Scientist: The target is an acyl-CoA thioesterase from Acidobacteriota.

Target sequence: MNGMTGTAVNAVGGEVPASEIEVEVRYKETDQMGVVHHSNYLVWFELARTHHCRVAGMAYRKIEDEGYWLMVTGVQLKYRGGARYGDRVRVVCWLDRLKSRAMSFGYRVEVDERVLVEGRTDHVWVDKASGNHCRMPEVVVPIFRSMEGQKQA

Starting minibinder: MSKEEREEEEKELTLSFRFDPGDINKEAVERQLKKAKEKLKKFKNPKIVRELYRQLEEFLDYVLKQVERREEEKEEE

Backbone model:
Amino acid sequence: MNGMTGTAVNAVGGEVPASEIEVEVRYKETDQMGVVHHSNYLVWFELARTHHCRVAGMAYRKIEDEGYWLMVTGVQLKYRGGARYGDRVRVVCWLDRLKSRAMSFGYRVEVDERVLVEGRTDHVWVDKASGNHCRMPEVVVPIFRSMEGQKQA
Amino acid sequence: MSKEEREEEEKELTLSFRFDPGDINKEAVERQLKKAKEKLKKFKNPKIVRELYRQLEEFLDYVLKQVERREEEKEEE
């Protein structure tokens, strides 16, 4: 899978393709002495999962063009440490779980070789016209299946 | 920085929110916000509290915008 840079272990212990992006921790100009990290992990997660979908062969915009949204219904963040201004932060992303009406993405936020944050976002499919929860559109099934890696049986 | 504040920076801290897929609305978001704010009151380190509040507010604002988009783009009753 072009653009996938590694692997991760998903919620059920399976090895799956992973991608990564690099972000920089921005400094807030008005608070030099008390260093305020503008680390918006949810924005970083969104950027990472958008990238993950793109390298798997699906522009996120295509989902919306087909009349659907992936609506965020949950998040988990496990903080172990904070990133600092100037850090080169890697955000690793993978598909953590896939169901017929829902999915989850997993994330790790790393500086150097240290894991600072682990994350997960939960999503459901929504039909834009009705506003209702629905099944994953058939057109994107092959792409999301590819994010699960190869099945052995 | 106090001992408690330093200890808080060294701990693994978990922040978790989840909505029922069939029951995402403004009232549910407000309940989650209230619960999360209560959990955050026990932390002593002002940097950690501020950061987690900001993350919480951004997540819930994101969810509210999704609810608003869903309502605005409905075509049918």

Every structure here, and every gain, loss or neutral effect, is a computational estimate rather than a measurement.

What do Gln55Ile and Glu58Asn do together in the binder's third helix?

Colleague: They are expected to enhance affinity, and this mutant becomes the incumbent. Gln55 hydrogen-bonds to the backbone of the target's Ser39 and Tyr41, whereas isoleucine rests against target Tyr41 and Tyr79. Asn58 still touches target Asn40 but lacks the glutamate's hydrogen bond. A nonpolar side chain may suit those aromatic rings, though neither change can be credited alone.

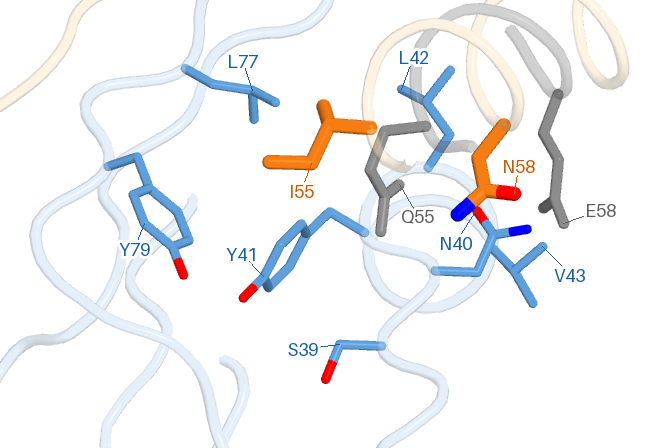
Gln55Ile and Glu58Asn near target Asn40, Tyr41 and Tyr79, with old side chains gray, new ones orange and target residues blue. Only one of the repeated predictions is pictured each time, with dashes for its possible hydrogen bonds; the text goes by what most predictions agree on, which may be fewer bonds.

Scientist: What about Glu12Asp, in the loop before the binder's first strand, with Phe19His on that strand?

Colleague: That is a predicted loss. Glu12 lies against target Lys78 and forms a salt bridge with Arg80, but the shorter aspartate only grazes them. His19 keeps the phenylalanine's backbone hydrogen bond and contact with target Thr73. The missing bridge is a plausible cause, although the histidine could contribute.

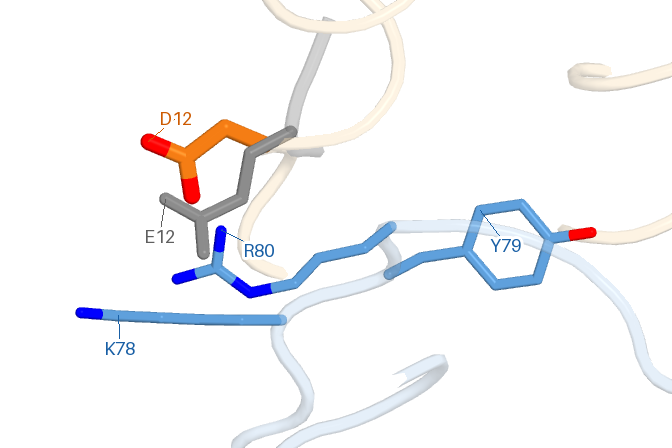
Glu12Asp beside target Lys78, Tyr79 and Arg80.

Scientist: And Glu12Gln alone?

Colleague: It is expected to reduce affinity. Glutamine still reaches target Arg80, but loses the salt bridge and the Lys78 contact. Taken with the aspartate, this suggests that the position needs both length and negative charge.

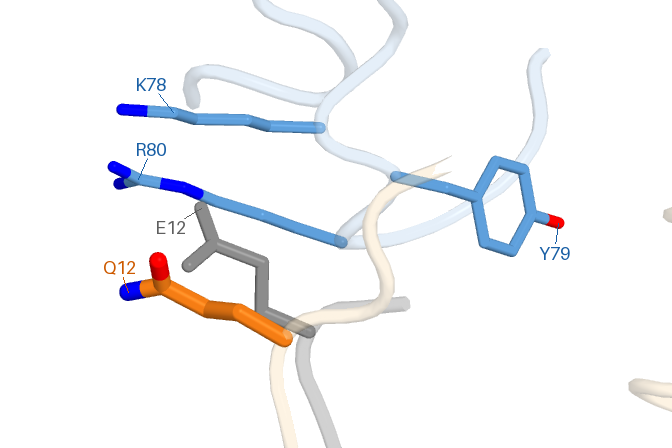
Glu12Gln with target Lys78, Tyr79 and Arg80.

Scientist: How does Leu15Thr, in the binder's strand, fare?

Colleague: The prediction is a large loss. Both residues make the backbone hydrogen bond to target Leu77, but binder Thr14, Phe19 and Ile24 lose contacts with the target's strand. Perhaps a small polar side chain supports the paired strands less well than a sizeable hydrophobic one.

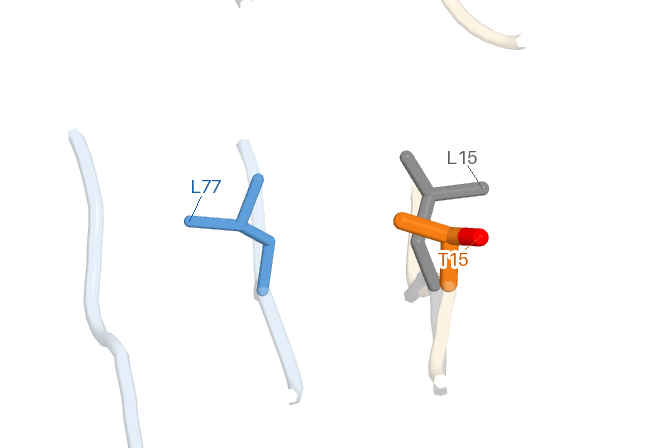
Leu15Thr opposite target Leu77.

Scientist: What happens with Phe59Trp, in the third helix?

Colleague: Affinity is expected to fall. Tryptophan meets target Leu42 and Val75, just as phenylalanine does, while binder Phe19 and Ile24 lose side-chain contact with target Thr73. The larger ring may disturb the fit, but its own contacts don't explain the result.

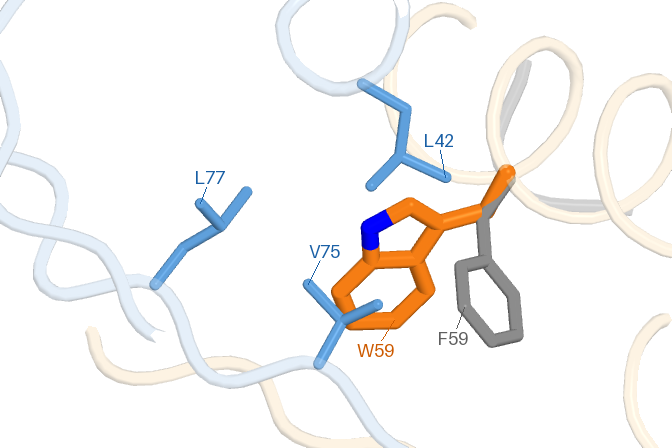
Phe59Trp among target Leu42, Val75 and Leu77.

Scientist: And Arg50Lys, earlier in that helix?

Colleague: Predicted affinity is about the same, so the incumbent stays. Arginine touches target Met33, while lysine keeps the positive charge but finds no lasting partner. That contact seems dispensable.

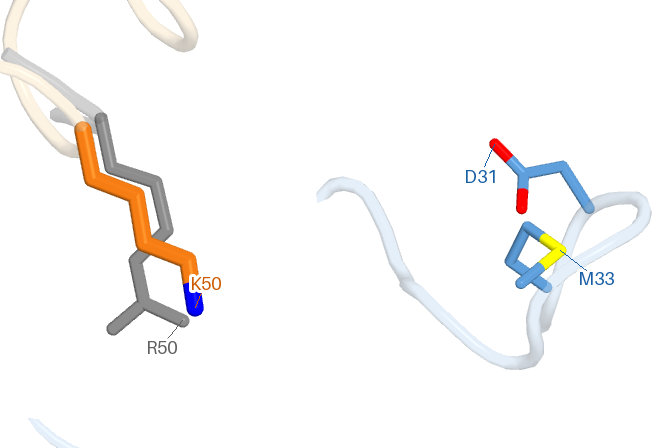
Arg50Lys near target Asp31 and Met33.

Scientist: What about combining Lys11Arg, in the binder's loop, with Glu51Gln in the helix?

Colleague: The pair is predicted to be neutral. Either residue at position 11 merely brushes target Tyr79 and Arg80. Gln51 exchanges the glutamate's Tyr79 contact for a hydrogen bond to the backbone of target His37, and binder Arg54 gains a salt bridge with target Glu29. New contacts do not always add up to a computed benefit.

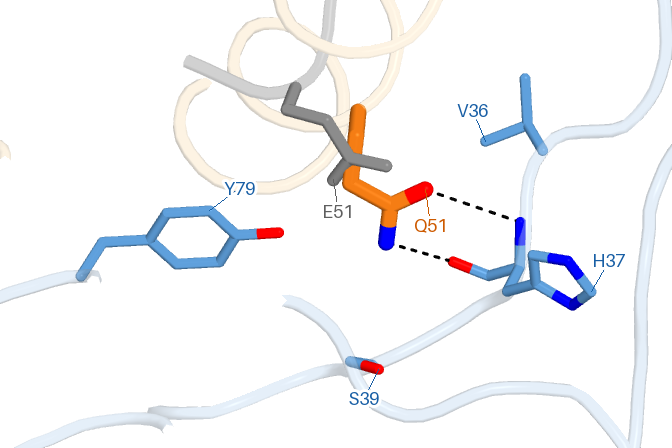
Glu51Gln with target Val36, His37, Ser39 and Tyr79.

Scientist: What does Arg50Glu do?

Colleague: It brings a predicted loss. Glutamate gives up the target Met33 contact, but so does the tolerated lysine. Charge is the likelier explanation, since the target's acidic Asp31 is nearby.

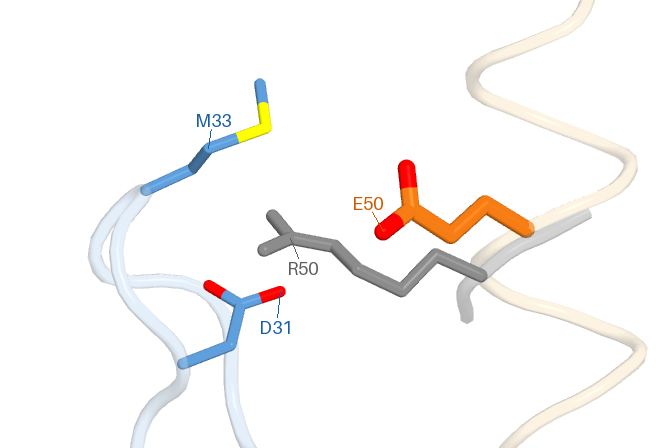
Arg50Glu near target Asp31 and Met33.

Scientist: And Gly22Asp, in the loop after the binder's strand?

Colleague: This is expected to enhance affinity greatly, and it is the new incumbent. Glycine has no consistent target contact, whereas aspartate hydrogen-bonds to target His133. Binder Ile24 also reaches target Met71, and Gln66 and Arg69 replace Arg70 and Glu73 against target Trp69. The aspartate may both supply a partner for the histidine and steady a flexible loop.

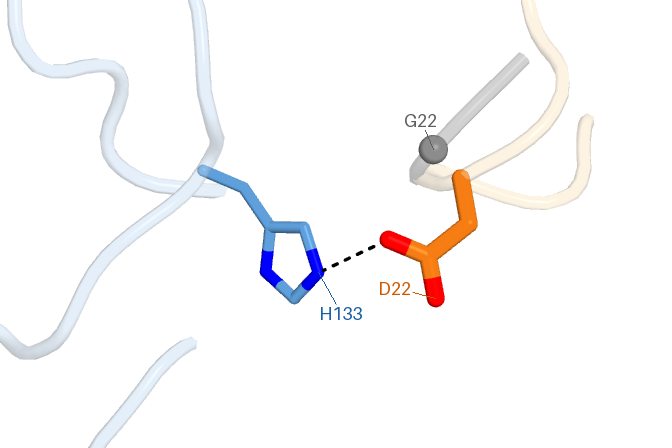
Gly22Asp beside target His133.

Scientist: How does Leu15Ile compare?

Colleague: No real change in affinity is predicted. Isoleucine keeps the backbone bond to target Leu77 and adds side-chain contact, while binder Phe17 loses its side-chain contact with target Val75. Isoleucine branches close to the backbone, as threonine does, so threonine's problem is more likely size or polarity.

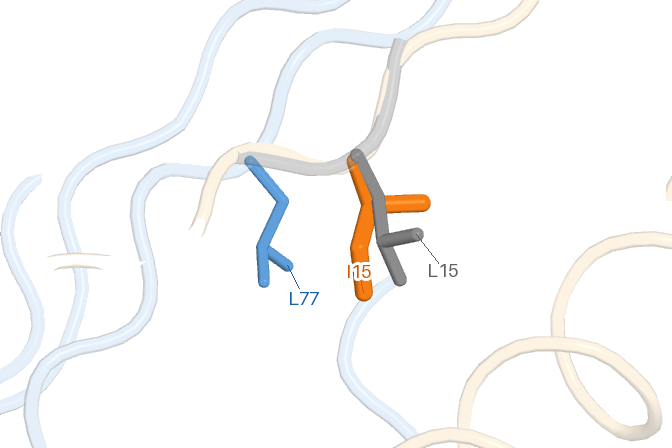
Leu15Ile opposite target Leu77.

Scientist: What about Val63Phe, in the third helix?

Colleague: That is a predicted gain, and it takes over as the incumbent. Valine makes no persistent contact, but the phenyl ring reaches target Leu42, Val72 and Val75. Binder Phe59 also picks up target Leu77. The larger side chain probably covers a hydrophobic patch that valine is too short to fill.

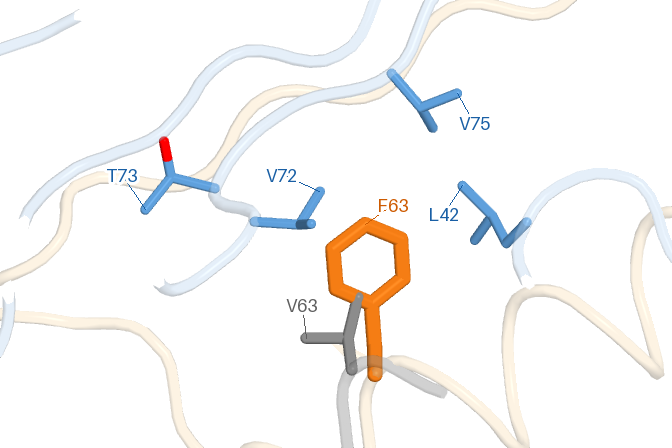
Val63Phe with target Leu42, Val72 and Val75.

Scientist: And Arg70Leu with Glu73Leu, near the end of that helix?

Colleague: Together they leave predicted affinity about where it is. Leu70 keeps the arginine's contacts with target Trp69, Met71 and Gly131, but not its hydrogen bond to the Gly131 backbone. Leu73 stays against target Lys128 and adds Trp69. The nonpolar contact may simply offset the lost polar one.

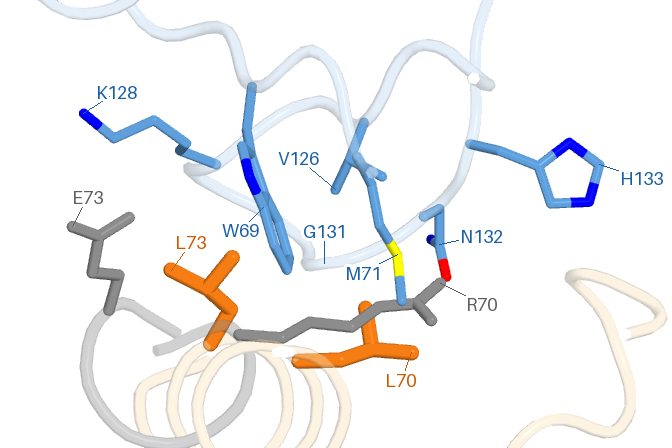
Arg70Leu and Glu73Leu near target Trp69, Met71, Lys128 and Gly131.

Scientist: What does Leu13Val do at the start of the binder's strand?

Colleague: Its predicted effect is neutral. Valine preserves the backbone hydrogen bond to target Tyr79 but loses the leucine's side-chain contact. Binder Leu52 now touches that tyrosine, which may compensate.

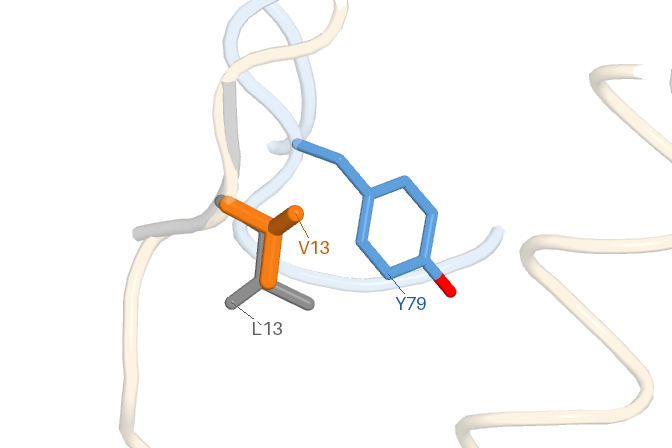
Leu13Val beside target Tyr79.

Scientist: And Gln66Arg, in the third helix?

Colleague: It is expected to reduce affinity. Glutamine lies against target Trp69, Met71 and Val72, and hydrogen-bonds to the Val72 backbone. Arginine abandons all this for a salt bridge with target Glu46, and binder Asp22 loses its bond to target His133. The bridge apparently cannot make up for leaving that largely nonpolar surface.

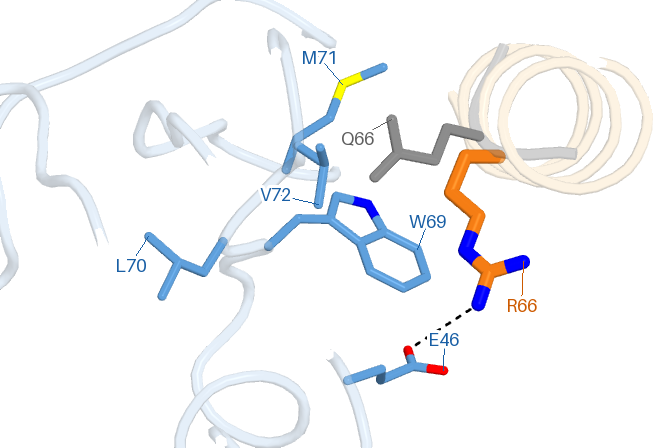
Gln66Arg with target Glu46, Trp69, Met71 and Val72.

Scientist: What about Leu13Val together with Gln66Glu?

Colleague: Neither a gain nor a loss is predicted. Val13 again keeps only its backbone bond to target Tyr79. Glu66 stays against target Trp69 and Val72, though it loses Met71 and the Val72 hydrogen bond. Binder Asp22's bond to target His133 disappears here too, so those lost bonds alone are unlikely to explain the arginine result, or that one bond the whole Gly22Asp gain.

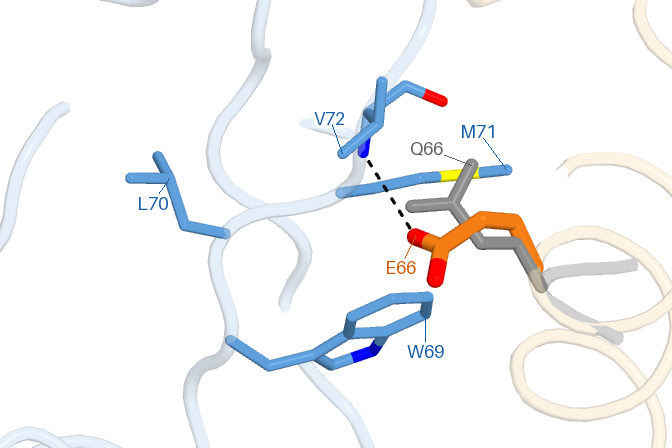
Gln66Glu with target Trp69, Met71 and Val72.

Scientist: How does Phe17Ile, in the binder's strand, fare?

Colleague: Affinity is expected to hold steady. Isoleucine retains both the backbone bond and the side-chain contact with target Val75, so an aromatic ring seems unnecessary.

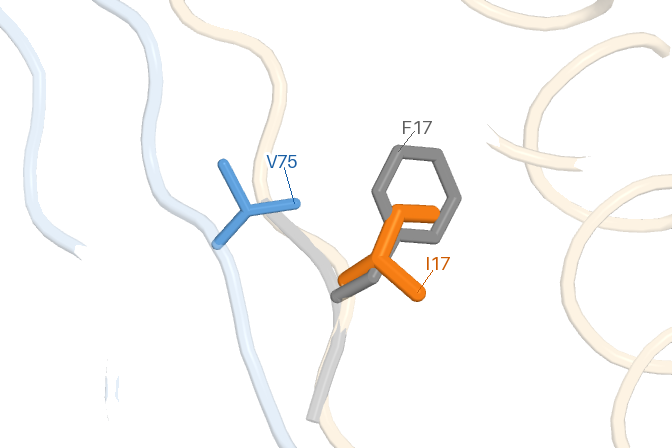
Phe17Ile opposite target Val75.

Scientist: And Leu15Phe?

Colleague: It is level with the incumbent in predicted affinity. The backbone bond to target Leu77 remains and the ring adds contact with that residue. There appears to be room for extra bulk, but no reward for it.

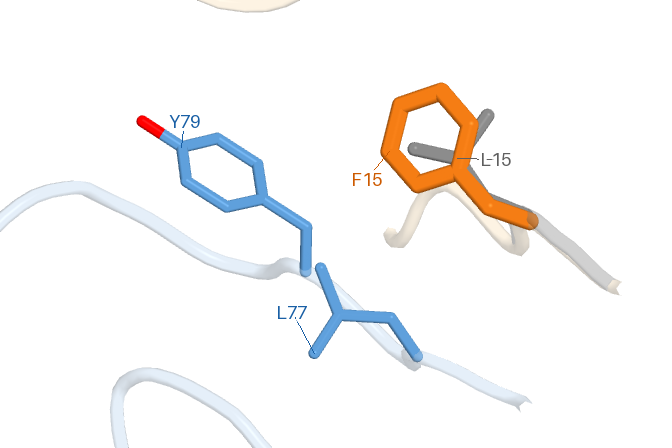
Leu15Phe near target Leu77 and Tyr79.

Scientist: What about Leu15Met?

Colleague: Predicted affinity is essentially unchanged. Methionine also keeps the backbone bond and touches target Leu77, while binder Thr14 slips off target Gln76. The position seems to care more about hydrophobic bulk than exact shape.

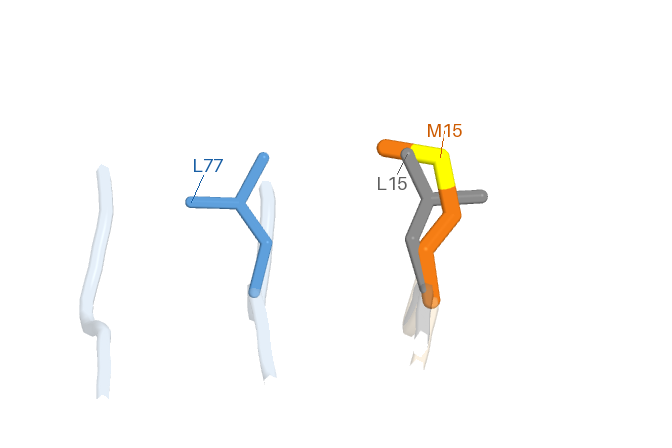
Leu15Met opposite target Leu77.

Scientist: Which design comes out best overall?

Colleague: The one carrying Gln55Ile, Glu58Asn, Gly22Asp and Val63Phe. It shows a large predicted gain over the start, and its interface is modelled with confidence.

Final sequence: MSKEEREEEEKELTLSFRFDPDDINKEAVERQLKKAKEKLKKFKNPKIVRELYRILENFLDYFLKQVERREEEKEEE

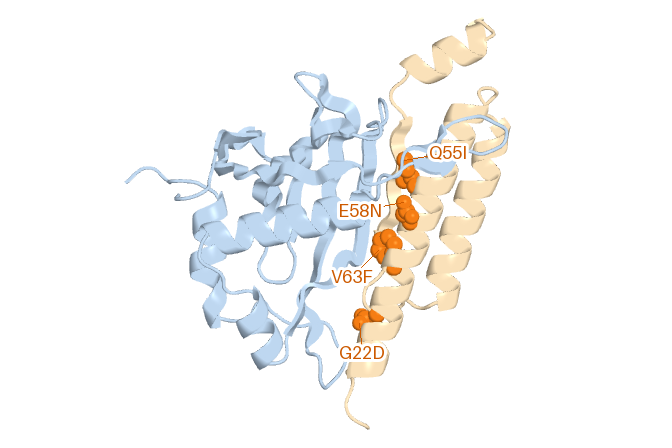
The final complex, with the target pale blue, the binder pale orange and side chains that differ from the start as orange spheres.

Scientist: So what does this target want from a binder?

Colleague: The predictions favor a strand paired with the target's own, with binder residues 13, 15, 17 and 19 bonding through their backbones to target Tyr79, Leu77, Val75 and Thr73. Position 15 needs a sizeable hydrophobic side chain, and leucine, isoleucine, phenylalanine and methionine all serve. Positions 13 and 17 tolerate valine and isoleucine respectively. Flanking the strand, glutamate is favored at 12, reaching target Arg80, and aspartate at 22, near target His133.

On the helix, the predictions favor phenylalanines at 59 and 63 over the target's Leu42 and Val75 patch, and isoleucine at 55 against its tyrosines, supported only in combination with Asn58. Position 50 suits a positive charge near target Asp31, and position 66 a glutamine or glutamate that stays against target Trp69 and Val72.

They argue against shortening or neutralizing Glu12, and against threonine at 15, glutamate at 50, tryptophan at 59 and arginine at 66.